User: The target is a DNA-directed DNA polymerase from Methanohalophilus.

Target sequence: MPVLDNLADDVIKKTIKRGVSFRQVTLIVITSDFKTQTRNHTLQRAVAEKEILRSNLDKLLTTFLEENKLAIRRIGVRVAGLQEVSSQTTLASYF

Starting minibinder: MSEEEQDKLILKALNIAKGASKETAKEILTSVAEIVLPGYTIDSVEIEDEDGILYVIIVYSEDEDEDEIVLYAMEFGIPKKYLN

Backbone model:
């Protein structure tokens, strides 16, 4: 789904620029009636990896679609539970 | 401006831009997005041509916040080809 790929890419770019990881992921859905709904997930530890973000968004979207019939007009991503990446964590991310 | 009006203006801009180069079309759509989404940052505008349909994905973000990062995306598609 290209929309989620573009969103995840830009979220990760912002986390890298700020030097942060995140522990909470929220899918934001704006349906065709322009009402907003959210689905969230809290991770066991803070991460800054696109693959983990994308996988969680896919799961949250699947849950949303099982519960809702309205068309999606816009989609959003909130990452929270921000933590600064430590110097030792930074060394690990090189590898 | 309502979200419906935002969508209509962006679609209008996309129809105008479909005859332009990809670079020019991105500039047009970015400018329109900045006008219709005041208070947001336009993070990216991507244009893809797939199966005769021109797709545009616009990613925009809320102001920087200490506790969270929030981005949104909208997608539009129009036929490139004149319909008979």
């Amino acid at each position: 789904m290209p929309v989620l790929d573009n969103l995840a890419d830009d979220v990760i770019k912002k986390t890298i620029k700020r030097g942060v990881s995140f522990r909470q992921v929220t899918l934001i859905v704006i349906t065709s009636d322009f009402k907003t709904q959210t689905r969230n997930h809290t991770l066991q530890r803070a991460v800054a990896e696109k693959e983990i973000l994308r996988s969680n968004l896919d799961k949250l979207l699947t849950t949303f679609l099982e519960e809702n019939k309205l068309a999606i007009r816009r989609i959003g991503v909130r990452v929270a539970g921000l933590q600064e990446v430590s110097s030792q964590t930074t060394l690990a991310s090189y590898f | 401006m309502s979200e419906e009006e935002q969508d209509k203006l962006i679609l209008k801009a996309l129809n105008i831009a479909k005859g332009a180069s990809k670079e020019t079309a991105k500039e047009i759509l970015t400018s329109v997005a900045e006008i219709v989404l005041p208070g947001y940052t336009i993070d990216s505008v991507e244009i893809e041509d797939e199966d005769g349909i021109l797709y545009v994905i616009i990613v925009y973000s809320e102001d920087e916040d200490e506790d969270e990062i929030v981005l949104y995306a909208m997608e539009f598609g129009i036929p490139k080809k004149y319909l008979n």

Model: All structures and outcomes discussed here are a model's predictions, plausible but unverified by measurement.

User: If the binder carried E3Y, D7I, S44Y and A73Y, would its binding get stronger?

Model: No, it is predicted to weaken sharply, leaving no reliable pose. Originally, binder E3 and D7 engage target R74, S44 hydrogen-bonds to target D10, and A73 rests against target L7. Lost polar contacts and crowding by tyrosine could both contribute.

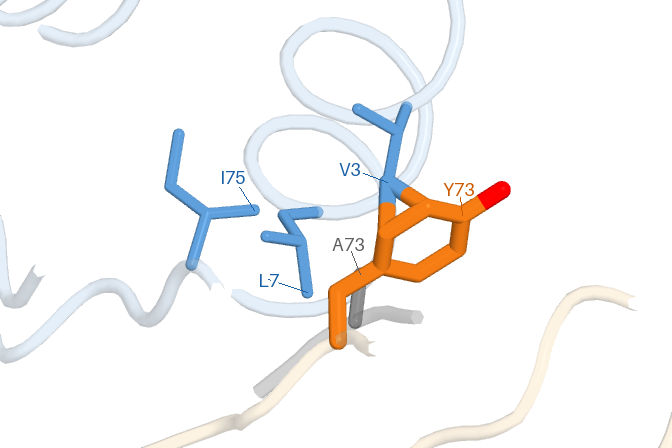
A73Y near target V3, L7 and I75, with the old side chain gray, the new one orange and target residues blue. These views use one predicted model apiece and draw its polar contacts as dashes; only those that persist from model to model count as bonds in the text.

User: Is binding better after A73N, E75D, E4A and F76R, or not?

Model: Not better; the prediction is worse. In the binder's third strand, N73 keeps the backbone bond to target I75 but sets a polar amide against target V3 and L7, probably a poor match. The shorter D75 no longer reaches target V3.

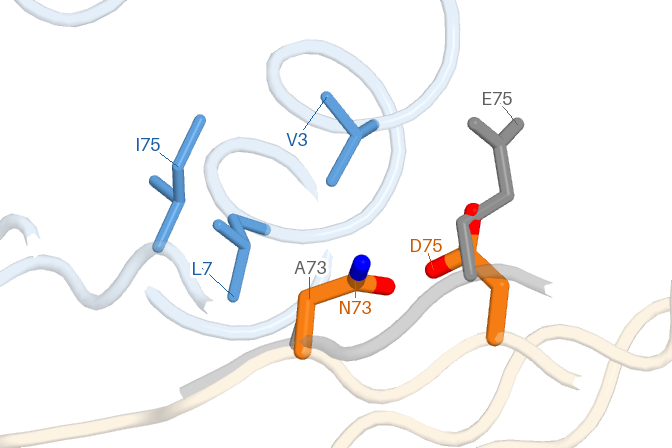
A73N and E75D beside target V3, L7 and I75.

User: Does combining D43N, Y60F, I69S and L71E help or hurt?

Model: It hurts badly in the model, which cannot place the binder confidently. Binder I69 and L71 normally cover the target helix from D10 to R18. Serine and glutamate would remove that hydrophobic cover, while the other replacements give up a salt bridge to target K14 and a hydrogen bond to target R74.

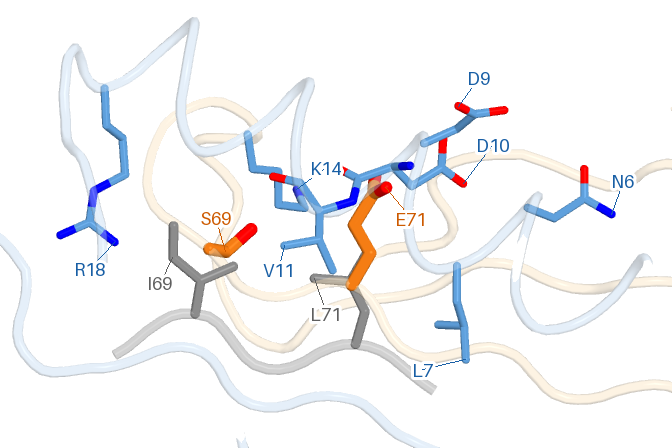
I69S and L71E overlaid on the earlier pose, near target D10, V11, K14 and R18.

User: Would E3F with V70Y be a gain or a loss?

Model: A predicted loss. Binder F3 reaches target I30 and Y70 reaches target I28, but binder positions 3 and 60 lose hydrogen bonds to target R74, and E68 loses its salt bridge to target R78. The added packing apparently fails to compensate.

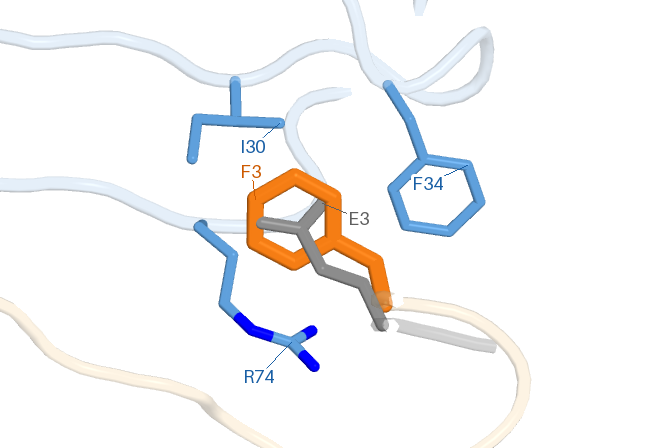
E3F beside target I30, F34 and R74.

User: Is the binder improved by E64A, E68R, A73I and E75D?

Model: It appears not; computed binding worsens greatly. Removing the binder's loop glutamates breaks salt bridges to target R18 and R78, and R68 brings positive charge to those arginines. That may outweigh the wider packing of I73 against target V3, L7 and I75.

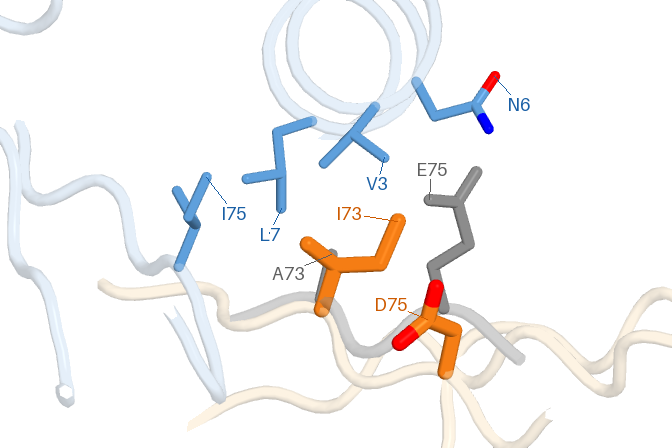
A73I and E75D near target V3, N6, L7 and I75.

User: Suppose S44Y, I69L, V70W and L71M were introduced. What would happen to binding?

Model: It would probably weaken severely, as no dependable pose is predicted. The binder's original 69–71 stretch pairs with target V77 and V79. Its replacements remain hydrophobic, so shape may matter here, though losing S44's hydrogen bond to target D10 could also contribute.

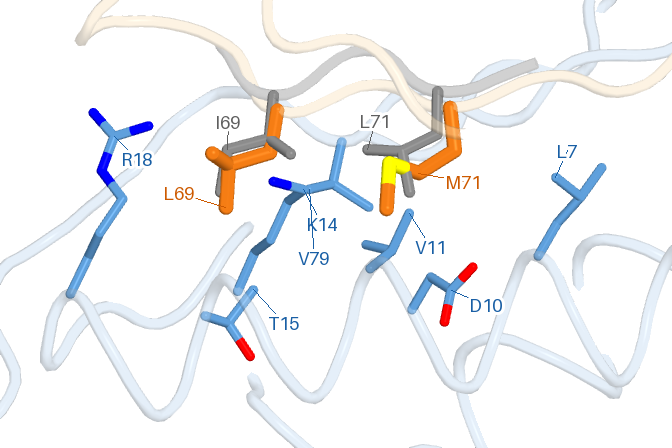
I69L and L71M near target V11, K14, T15 and V79.

User: If the binder carried E3L and L71Y, would binding get stronger?

Model: Yes, it is predicted to, and this design becomes the current lead. In the binder's first helix, L3 meets target I30 as well as F34, a nonpolar patch that plausibly suits leucine, and keeps the backbone bond to target R74. Binder Y71 stays against target D10 and V11, though no longer K14. This round cannot separate the two effects.

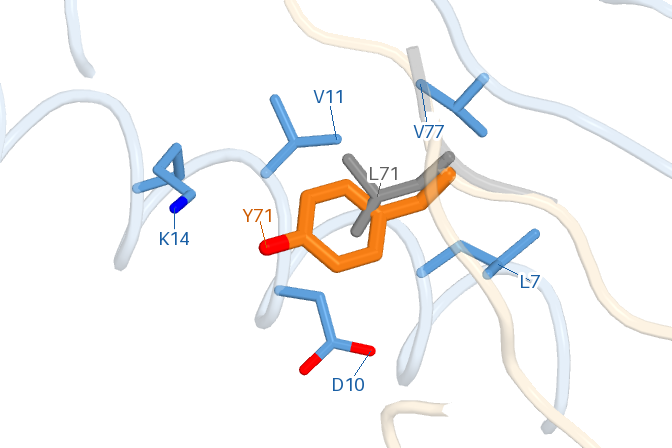
L71Y among target L7, D10, V11, K14 and V77.

User: Is binding better after adding Y60F and A73P to the current lead?

Model: No, it is modelled as far worse. Proline lacks a backbone NH, and binder position 73 loses its strand pairing with target I75. Phenylalanine lacks tyrosine's hydroxyl, and position 60 loses its hydrogen bond to target R74.

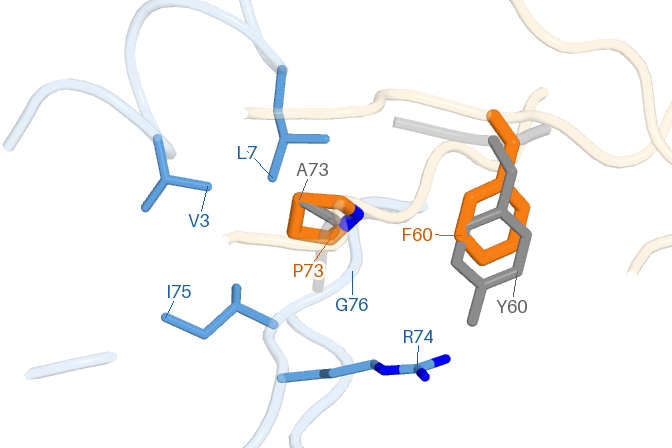
A73P and Y60F near target L7, R74 and I75.

User: Do L3M, L37D, Y60D and I69L help or hurt?

Model: They hurt greatly, with no trustworthy complex predicted. They disturb binder L3 on target I30 and F34, Y60 at target R74, and I69 against the target helix. Without a pose, the cause stays unclear.

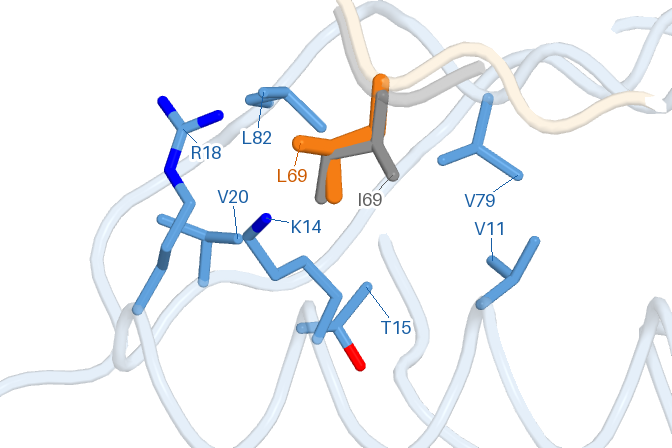
I69L near target K14, T15, R18 and V79.

User: Would D7A, E68G, I69Q and A73I be a gain or a loss?

Model: A large predicted loss. The salt bridges from binder D7 to target R73 and R74, and from E68 to target R78, disappear. Binder Q69 keeps its backbone bond to target V79 but loses isoleucine's packing, suggesting that strand pairing needs side-chain support.

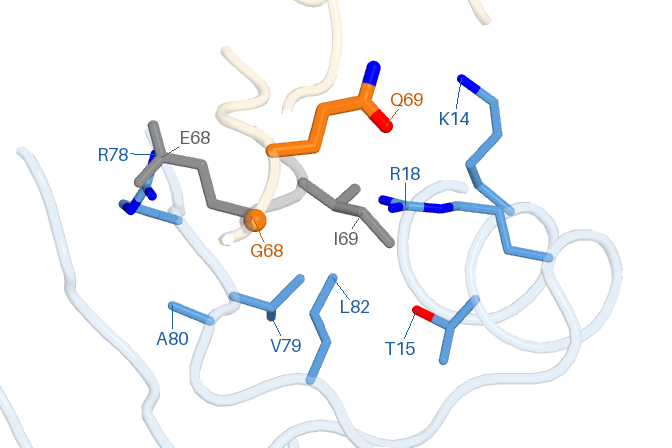
I69Q and E68G near target K14, R18, R78 and V79.

User: Is the binder improved by I10M and I57V?

Model: It appears not; predicted binding hardly changes, so the current lead stays. Binder position 10 makes no lasting target contact, and position 57 only grazes target V3 with either side chain.

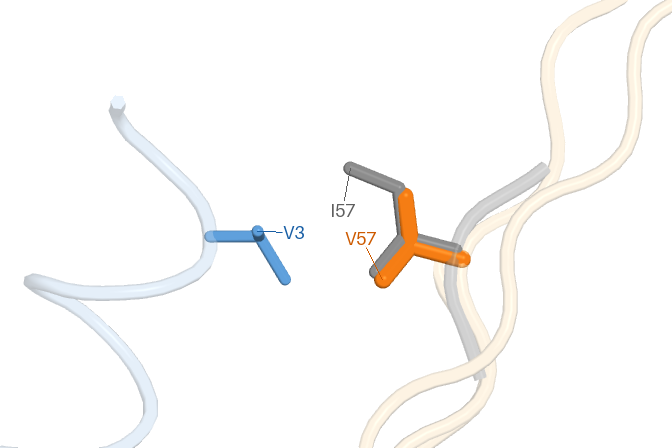
I57V beside target V3.

User: Suppose I69S and A73W were introduced. What would happen?

Model: Binding is expected to weaken. Binder S69 hydrogen-bonds to target R18 but gives up packing against target K14, T15, R18 and V79. Binder W73 adds contact with target V3, seemingly too little to make up for it.

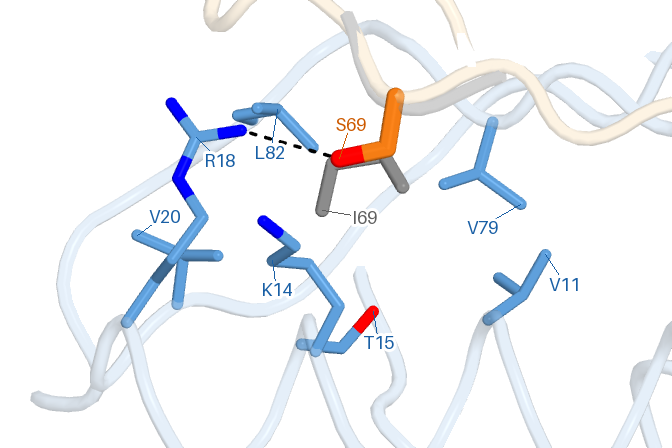
I69S near target K14, T15, R18 and V79.

User: If the binder carried E50K, I57V, M74W and E75L, would binding get stronger?

Model: Yes, according to the prediction, and all four pass into the current lead. Binder L75 lies against target V3 and pairs backbone to backbone with target R73, while W74 lies along target R74, as methionine did. Binder K50 and V57 make no steady target contact, so the third-strand replacements are the likelier cause, though neither is isolated.

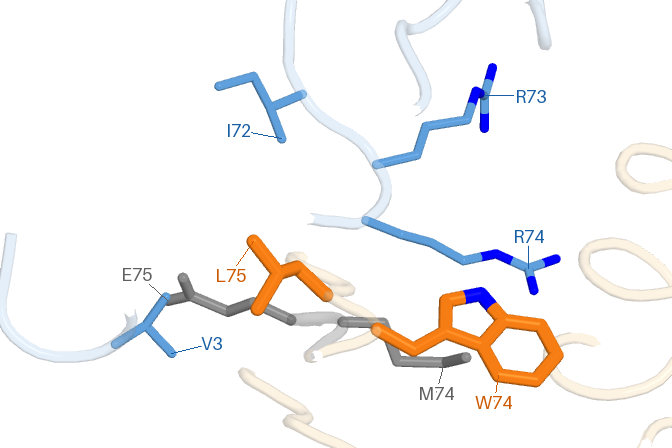
E75L and M74W beside target V3, I72, R73 and R74.

User: Is binding better after E4S, L37S, Y60F and Y71R, or not?

Model: Not better; it is computed to be much worse. Binder R71 keeps its strand pairing but puts positive charge near target K14. Target R74 also loses its hydrogen bonds from binder positions 3, 6 and 60.

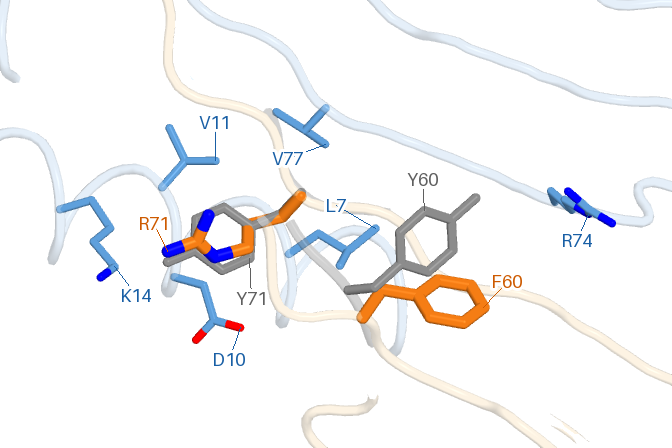
Y71R and Y60F near target D10, K14, R74 and V77.

User: Do L3E, E4R, V70I and W74Q help or hurt?

Model: They hurt predicted binding considerably. Binder E3 loses leucine's contact with target I30, and Y60 stops packing against target R74. Binder Q74 adds hydrogen bonds to target R73 and R74, but these may be a poor exchange for nonpolar surface.

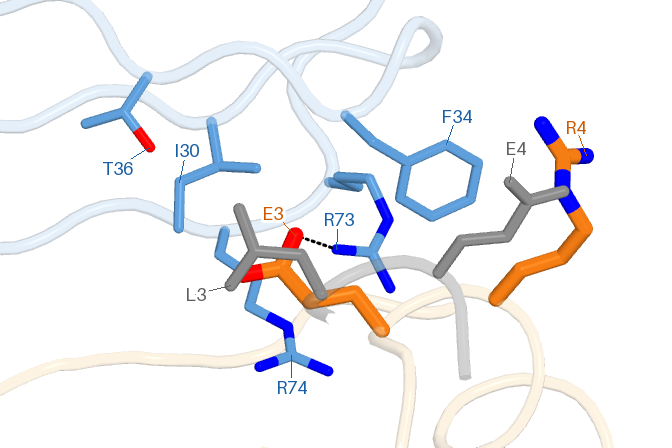
L3E and E4R near target I30, F34 and R74.

User: Would D49E, Y71P, A73P and W74L be a gain or a loss?

Model: A heavy loss in the model. The prolines remove the backbone bonds to target V77 and I75, probably undoing the middle of the strand pairing. Binder L74 only brushes target R74.

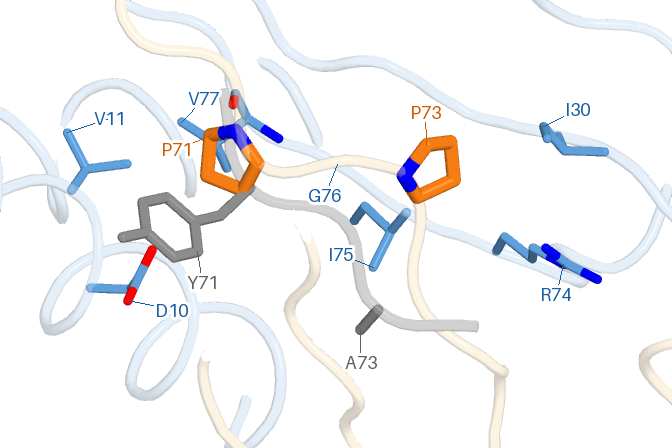
Y71P and A73P near target V11, I75, G76 and V77.

User: Is the binder improved by I69S, Y71E, A73W and W74K?

Model: It appears not; modelled binding worsens sharply. The binder strand shifts register, with K74 taking over position 73's bond to target I75. Binder S69 and E71 move toward target R78 and lose their pairing with target V79 and V77, perhaps because hydrophobic side chains no longer anchor them to the helix.

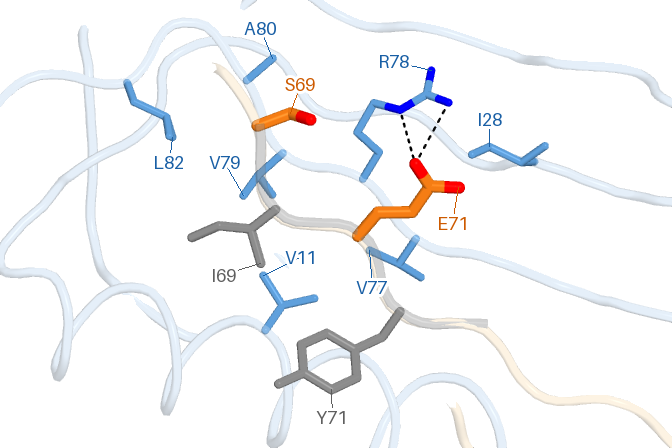
I69S and Y71E near target I28, V77, R78 and V79.

User: Which design comes out best overall?

Model: The one carrying E3L, E50K, I57V, L71Y, M74W and E75L. It has a confidently modelled interface and is predicted to bind better than the start.

Final sequence: MSLEEQDKLILKALNIAKGASKETAKEILTSVAEIVLPGYTIDSVEIEDKDGILYVVIVYSEDEDEDEIVYYAWLFGIPKKYLN

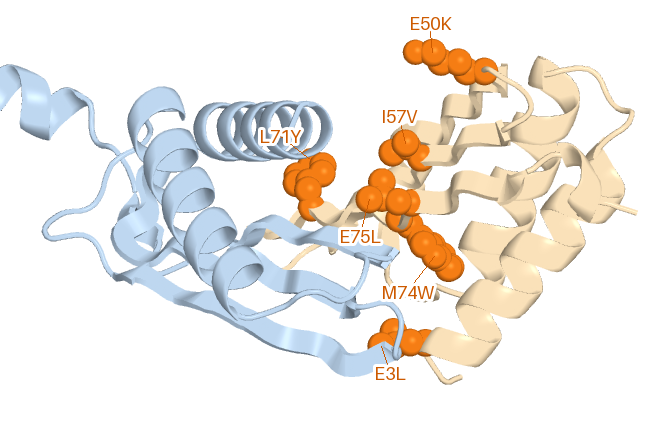
The final complex, with the target pale blue, the binder pale orange and side chains that differ from the start as orange spheres.

User: What does this target want from a binder?

Model: The predictions favor a strand whose positions 69, 71, 73 and 75 pair with the backbone of target V79, V77, I75 and R73. Their side chains should present a largely hydrophobic face to the target's helical surface: isoleucine at 69, tyrosine at 71, a small alanine at 73 and leucine at 75. On the other face, binder Y72 covers target I28 and W74 lies along target R74, while L3 in the first helix covers target I30 and F34.

Around that core, they favor polar partners for the target's arginines: binder D7 for R73 and R74, binder Q6 and Y60 for R74, and binder E68 for R78.

They disfavor proline in the pairing strand, polar residues at 69, charge at 71, and removal of those acids or the Y60 hydroxyl. Because every round combines replacements, these preferences for individual positions remain inferences.